# Minibinder design against Novosphingobium RecX

Target, the regulatory protein RecX from an unclassified Novosphingobium: MHDEQNRPRRARPIPPQLDDAQLEELALGYVARFATSTGKLADYLKRKLRERGWDEDTPAPDIPALLARFAERGFIDDPGYAQARSETLRRRGLGDRRIDQTLNQAGIGADLRAANRSSERASREAALAFARKRRLGPFAGRGDPGAAPSDPKTREKHIAALLRGGHALGNARFIVNAVDVAEIEEWVLEGIDDDEPAQDHG

Starting design, a 79-residue minibinder: MSKEEQDRKEYRKLMREFKEVRRKILKKEFESDDDDDDDDDDDDREEKRKELRKLRKKMPRLLYKLVKVEAKMKKEKKQ

In silico complex, binder last:
């Protein structure tokens, strides 16, 4: 008698409910697989709790306490996550509004988001990079002086694209209305660089 | 050096390596986003994915070692 091919169909096993030890094991597995933030790990654990349920005979799970312990143990590093993420997004040409949104979605707190905001020069550099990549403003016109689009509807589309990229309206307008790329590059260098330490010579 | 000092030193060494591997994974994940451009070479994207997979294989082993050393350190404090 061989049961493998002729067995009657059986009810699917109910997944076991989670307890504190199993929740910690899930968290360890997640940080072993992903370079994560507190918020992303929190979201993962909440999803697992919804899928698996919790042992009703024990106190409710304390995800904030687990996350605090993982941060204390060094398995999560929200400051390092925020710095690495913001630097890369800025290098891609995203503006502070999109960077802040991305960090907020990863659960990065307001203080860390503020600490990673761009200087005026860095904001202008990011907007320049975005416009170059997307061929906005003078970058649309094949590199000639006066290449900026003359059509008001096209200018509005280019400004909207920069706004969607998270750039401030003033920066978006400057770029789209610039006469040529050189004007934008000079404007970038005129930006205040608050990230550099104020220092005299040594 | 006492066992407690040796275990704390090993923990710090493992934690530094864990943090460095994590930093590299974050950087490479973000570089992969930058390479979604249509102009990117398919070979370059595959090489970056291979490097990311190698780094990700290191993480479970490092985390396992960290947890083992933590358990030793907890026993030392209670004893």
């Amino acid at each position: 008698m061989h049961d493998e091919q002729n067995r009657p169909r059986r009810a699917r096993p109910i997944p076991p409910q989670l307890d504190d030890a199993q929740l910690e094991e899930l968290a360890l597995g997640y940080v072993a697989r992903f370079a994560t933030s507190t918020g992303k790990l929190a979201d993962y654990l909440k999803r697992k709790l919804r899928e698996r349920g919790w042992d009703e005979d024990t106190p409710a799970p304390d995800i904030p306490a687990l996350l605090a312990r993982f941060a204390e143990r060094g398995f999560i590093d929200d400051p390092g996550y925020a710095q690495a993420r913001s630097e890369t997004l800025r290098r891609r040409g995203l503006g502070d509004r999109r960077i802040d949104q991305t960090l907020n979605q990863a659960g990065i707190g307001a203080d860390l988001r503020a600490a990673n905001r761009s200087s005026e020069r860095a904001s202008r550099e990011a907007a320049l990079a975005f416009a170059r990549k997307r061929r906005l403003g003078p970058f649309a016109g094949r590199g000639d002086p006066g290449a900026a689009p003359s059509d008001p509807k096209t200018r509005e589309k280019h400004i909207a694209a920069l706004l969607r990229g998270g750039h401030a309206l003033g920066n978006a307008r400057f770029i789209v209305n610039a006469v040529d790329v050189a004007e934008i590059e000079e404007w970038v260098l005129e930006g205040i660089d608050d990230d550099e330490p104020a220092q005299d010579h040594g | 050096m006492s066992k407690e000092e040796q275990d704390r030193k090993e923990y710090r060494k493992l934690m530094r390596e864990f943090k460095e591997v994590r930093r590299k994974i974050l950087k490479k994940e973000f570089e992969s986003d930058d390479d979604d451009d249509d102009d990117d070479d398919d070979d370059d994207r595959e090489e970056k994915r291979k490097e990311l997979r190698k780094l990700r294989k290191k993480m479970p082993r490092l985390l396992y070692k960290l947890v083992k050393v933590e358990a030793k350190m907890k026993k030392e404090k209670k004893q």

The site combined a nonpolar patch around the target's Leu28, Ala32, Ala35 and Phe75 with an arginine-rich helical stretch running through Arg85, Thr88 and Arg92. The starting binder's first helix reached across both, while its second helix lay against Leu28, Ala32, Arg73 and Phe75. All structures and outcomes here were predicted by computation, with no experimental check.

## Round 1: F30M

F30M ranked about level with the starting design. In the binder's first helix, Phe30 had rested against the target's Ala84, Arg85 and Thr88, and methionine kept the latter two. A long, flexible nonpolar chain could apparently stand in for the ring, but the change was not kept.

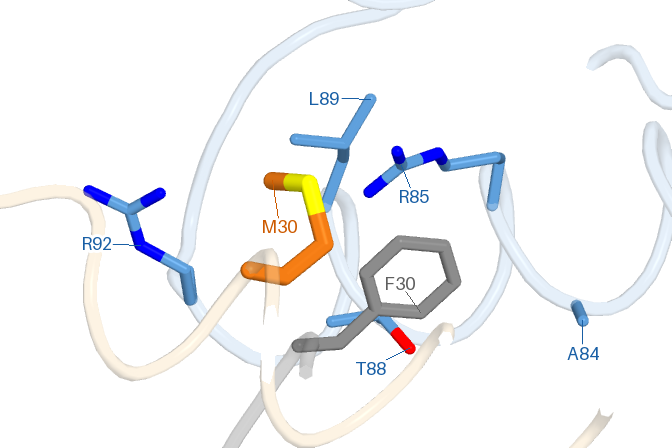
F30M beside target Ala84, Arg85, Thr88, Leu89 and Arg92, with the old side chain gray, the new one orange and target residues blue. Here and below, any dashes link polar atoms that lie close in one sampled model; some don't hold up in repeat predictions, and the text doesn't count them.

## Round 2: E70K

The calculation disfavored E70K. Glu70, in the binder's second helix, had formed a salt bridge with the target's Arg73, whereas lysine found no steady partner. Replacing an attractive charge pair with like charges probably explained the loss.

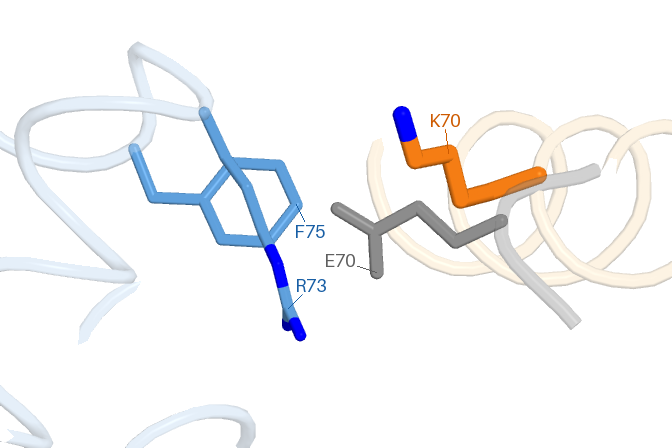
E70K with target Arg73 and Phe75.

## Round 3: D34Y/L63T

D34Y/L63T ranked better and became the running best. At the end of the binder's first helix, Asp34 had paired with target Arg92; tyrosine lay against target Leu89 instead. In the second helix, the smaller Thr63 kept leucine's contact with target Ala32 but no longer reached Leu28 or Phe75.

The binder's Phe30 also shifted from target Ala84 toward Leu89, and its Glu31 and Asp36 gained salt bridges to target Arg91 and Arg134. The binder may have seated itself more favorably, though neither change could be credited alone.

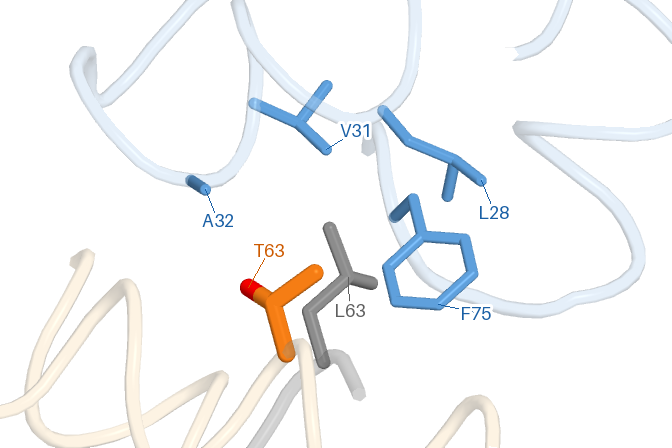
L63T with target Leu28, Val31, Ala32 and Phe75.

## Round 4: K9A/K27P

K9A/K27P was predicted to destabilize the complex. Both changes lay in the binder's first helix, where position 9 had no steady target contact before or after. Lys27 had touched target Ala84 and paired with Glu87, while proline only grazed Thr88. The binder's Asp36 also lost its bridge to target Arg134. Lost charge pairs and proline's tendency to distort helices were plausible causes.

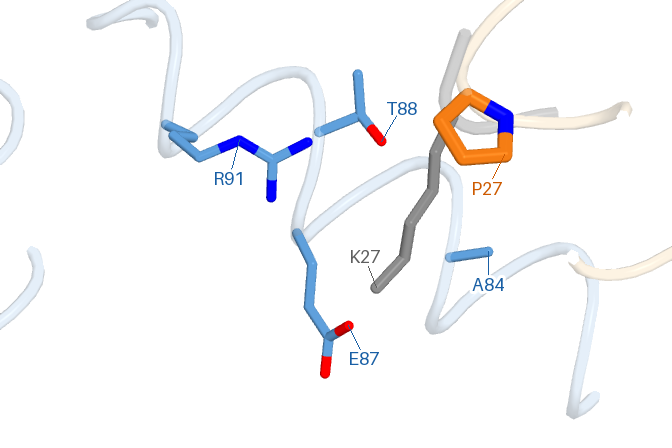
K27P with target Ala84, Glu87, Thr88 and Arg91.

## Round 5: F30L/L66F

F30L/L66F ranked far worse than the running best. Leucine at binder position 30 still met target Arg85, Thr88 and Leu89 but fell short of Thr102. Position 66, in the second helix, touched target Phe75 with either side chain. The binder's bridges to target Arg91 and Arg134 disappeared, so the shorter, branched leucine may have unsettled that end of the interface, although its effect was not isolated.

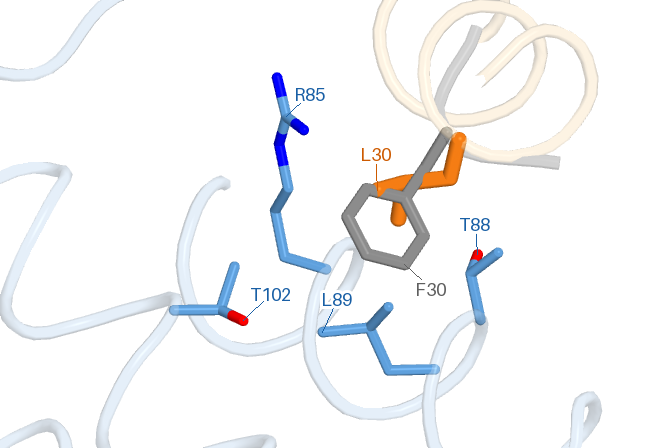
F30L with target Arg85, Thr88, Leu89 and Thr102.

## Round 6: F18I/Y34F

The calculation strongly disfavored F18I/Y34F. The binder's Phe18, in the first helix, had rested on target Phe75; isoleucine made no steady contact, and the binder's Met15 lost that ring too. Phe34, lacking tyrosine's hydroxyl, actually broadened its contacts from target Leu89 to include Thr88 and Arg92. This pointed to uncovering Phe75 as the likelier problem, without proving it.

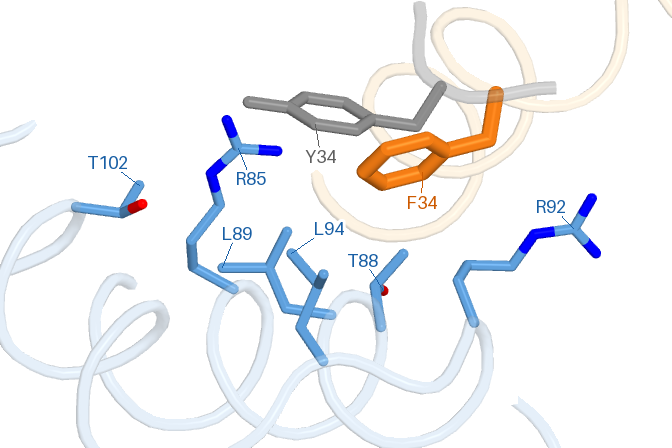
Y34F with target Arg85, Thr88, Leu89, Arg92, Leu94 and Thr102.

## Round 7: M59H

M59H was favored by the calculation and joined D34Y/L63T in the running best. Met59, in the binder's second helix, had only brushed target Val31 and Ala32. Histidine sat against Ala32 and hydrogen-bonded to the backbone of both residues. Its polar ring likely suited this spot because it could engage exposed backbone, which methionine does poorly.

The binder's Tyr64 also gained contact with target Leu28 and Ala32, and the backbone of its Leu26 bonded to target Arg85. The gain came despite binder Met15 leaving target Phe75 and binder Asp36 leaving target Arg134.

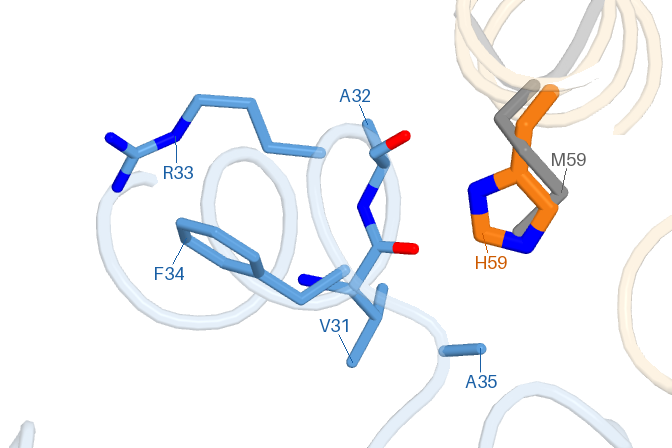
M59H with target Val31, Ala32, Arg33, Phe34 and Ala35.

## Round 8: L66I

L66I left the ranking essentially unchanged and was not adopted. Both isomers offered a nonpolar surface to the target's Phe75, which the binder's Thr63 now touched as well. The branching of the side chain seemed to matter little here.

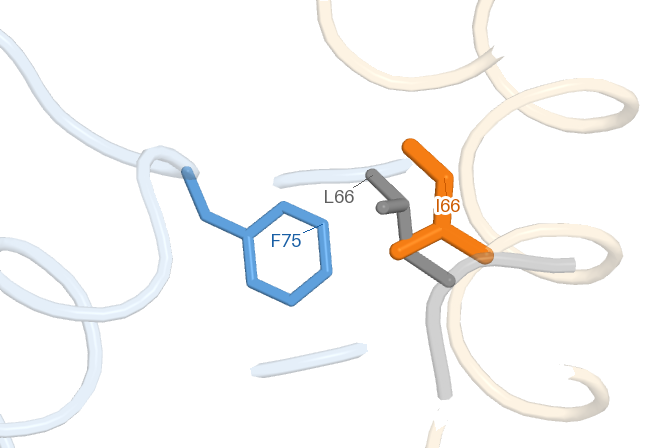
L66I with target Phe75.

## Round 9: D33E

The calculation was indifferent to D33E. Asp33, in the binder's first helix, had no steady contact in the running best, and the longer glutamate reached target Arg85. However, the binder's Glu29 and Leu26 lost their bonds to that arginine, suggesting an exchange of partners with no net benefit.

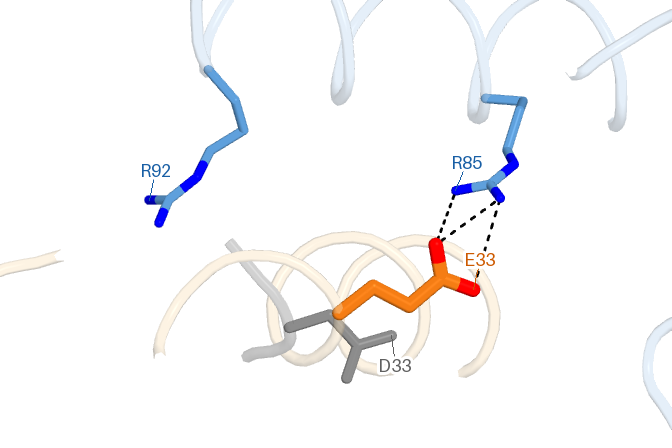
D33E with target Arg85 and Arg92.

## Round 10: Y34D/P60A

Y34D/P60A ranked alongside the running best without replacing it. Binder position 34 traded tyrosine's packing against target Leu89 and Arg92 for a salt bridge to Arg92. In the second helix, Ala60 preserved proline's contact with target Ala32 and added a backbone-to-backbone hydrogen bond. Either tyrosine was dispensable or the two changes offset each other.

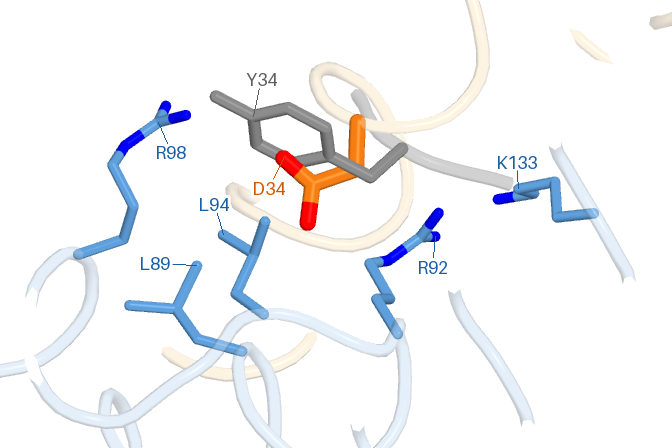
Y34D with target Leu89, Arg92, Leu94, Arg98 and Lys133.

## Round 11: K27P/D33E

K27P/D33E made little difference to the ranking. Proline removed the binder's bridge to target Glu87, but also a positive charge near target Arg91. Glu33 again took over target Arg85, while binder Phe30 gained target Tyr81 and Ala84, and binder Glu31 paired with target Arg92. These gains may have balanced the losses, so proline at 27 was not always costly.

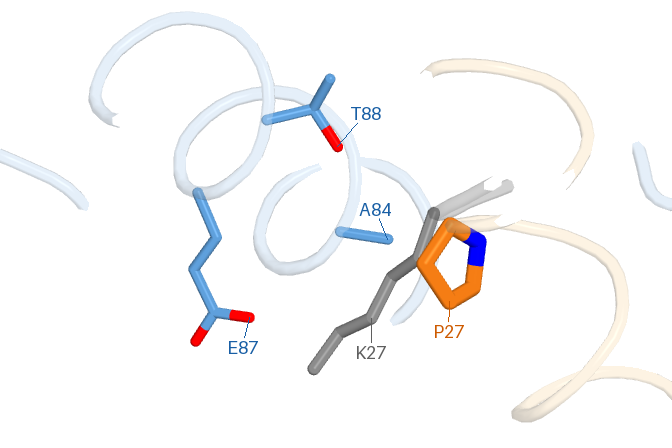
K27P with target Ala84, Glu87 and Thr88.

## Round 12: K27P/E29K

K27P/E29K ranked worse. The binder's Pro27 again gave up the bridge to target Glu87, though its backbone bonded to Arg85 in place of Leu26's. Nearby, binder Glu29 had paired with Arg85, and lysine made no steady contact. Unlike in the previous round, no acid took over that arginine, which may explain the difference.

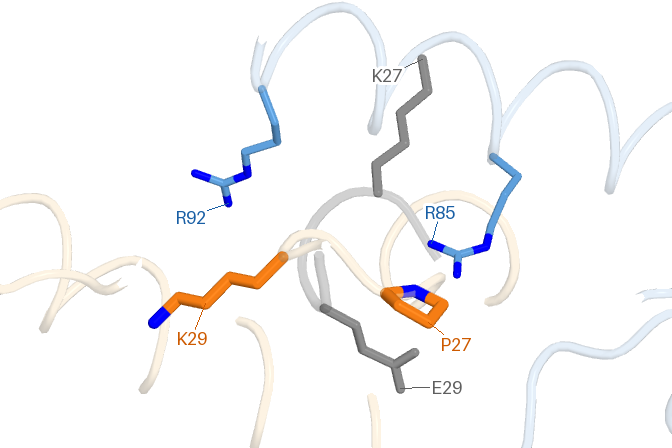
K27P/E29K with target Arg85 and Arg92, the old binder overlaid on the new pose.

## Round 13: F30Y/L66F

F30Y/L66F was neither favored nor disfavored. The binder's Tyr30 retained target Arg85 and Leu89, reached Thr102 and made a backbone hydrogen bond to Arg92. Binder Phe66 stayed on target Phe75, while binder Tyr11 lost its bond to the backbone of target Arg73. Tolerance of L66F here made F30L the stronger suspect in round 5, although the running best had since changed.

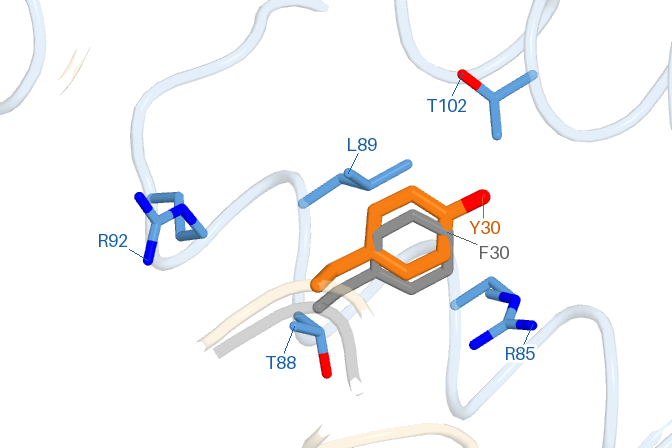
F30Y with target Arg85, Thr88, Leu89, Arg92 and Thr102.

## Round 14: S32L

S32L had no clear effect on the ranking. Neither serine nor leucine at this position in the binder's first helix made steady target contact, so the added nonpolar surface apparently had nothing to meet.

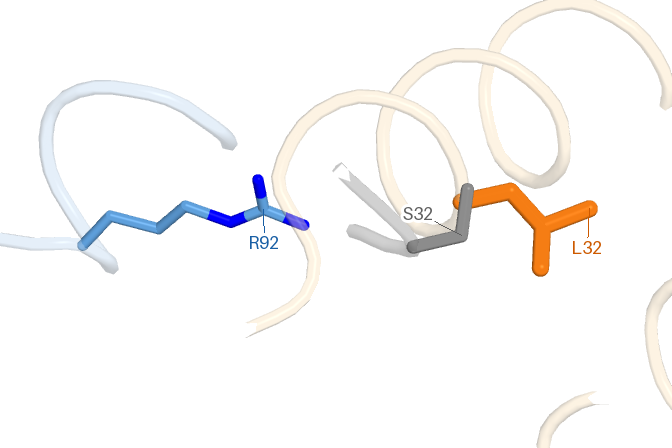
S32L with target Arg92.

## Round 15: F30W/T63Y

F30W/T63Y was predicted to destabilize the complex markedly. The binder's Trp30 kept target Leu89 but left Arg85 for Thr88 and Arg92. Binder Tyr63 spread from target Ala32 over Leu28, Val31 and Phe75, while binder Tyr64 and Val67 lost Leu28. The larger rings may have crowded the interface, gaining contacts at their neighbors' expense; their separate effects were unknown.

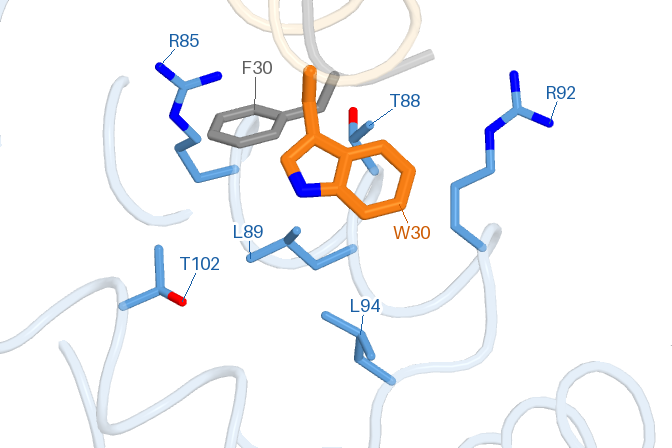
F30W with target Arg85, Thr88, Leu89, Arg92, Leu94 and Thr102.

## Round 16: E47K

With E47K the ranking barely moved. This position in the binder's second helix had no steady target contact with either charge, which probably explained why the reversal was tolerated here, unlike at Glu70.

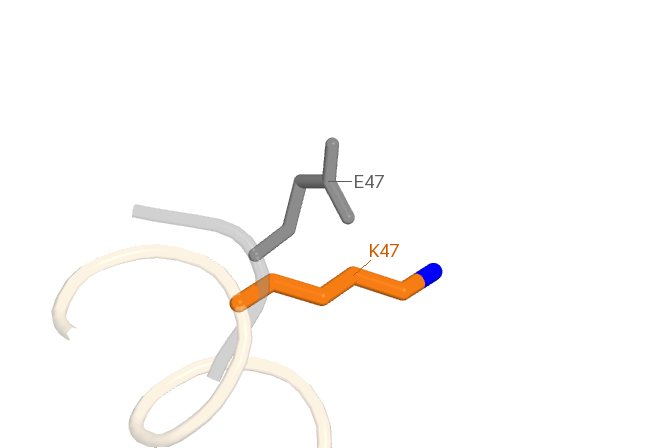
E47K, with no target residue close enough to be drawn.

## Round 17: D35S

D35S ranked about the same as the running best. Asp35, in the binder's connecting loop, had formed a salt bridge with target Arg92, which serine merely brushed. That bridge seemed to contribute little, perhaps because solvent competes well for charges on a flexible loop.

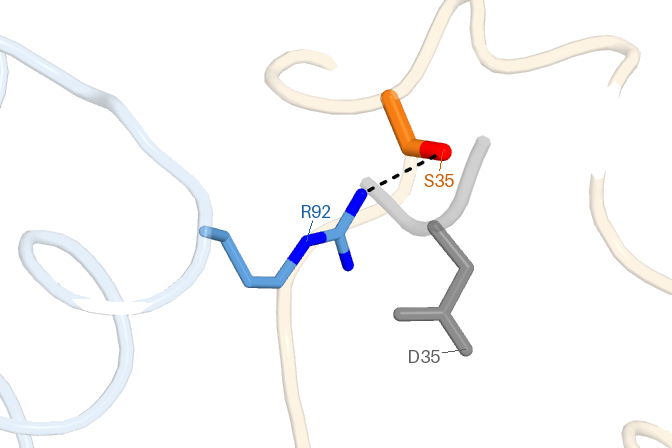
D35S with target Arg92, the old binder overlaid on the new pose.

## Final design

The best design overall came from round 7 and carried D34Y/M59H/L63T. It ranked better than the start, with a confidently predicted interface.

Final sequence: MSKEEQDRKEYRKLMREFKEVRRKILKKEFESDYDDDDDDDDDDREEKRKELRKLRKKHPRLTYKLVKVEAKMKKEKKQ

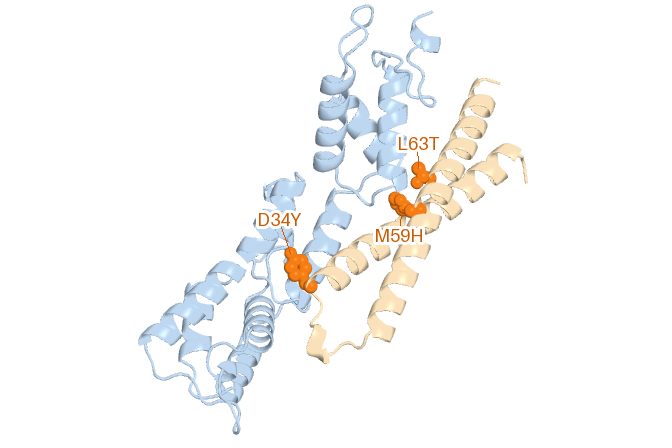
The final complex, target pale blue and binder pale orange, with side chains that differ from the start as orange spheres.

## What RecX wants from a binder

The predictions favored nonpolar cover for the target's Phe75, from the binder's Phe18 and a leucine, isoleucine or phenylalanine at 66. Beside target Val31 and Ala32, they favored a histidine at binder position 59 that could bond to the backbone, the only gain traced to a single change. Small Thr63 appeared in the best design, with binder Tyr64 and Val67 covering target Leu28. Against the target's Arg85 to Leu89 stretch, binder position 30 accepted phenylalanine, methionine or tyrosine, and nearby position 34 tolerated tyrosine or aspartate.

The predictions also favored an acid at binder position 70 for target Arg73, and probably one at 29 or 33 for target Arg85. They argued against lysine at 70 and, less firmly because the changes came in pairs, against isoleucine at 18, proline at 27, lysine at 29, leucine or tryptophan at 30, and tyrosine at 63.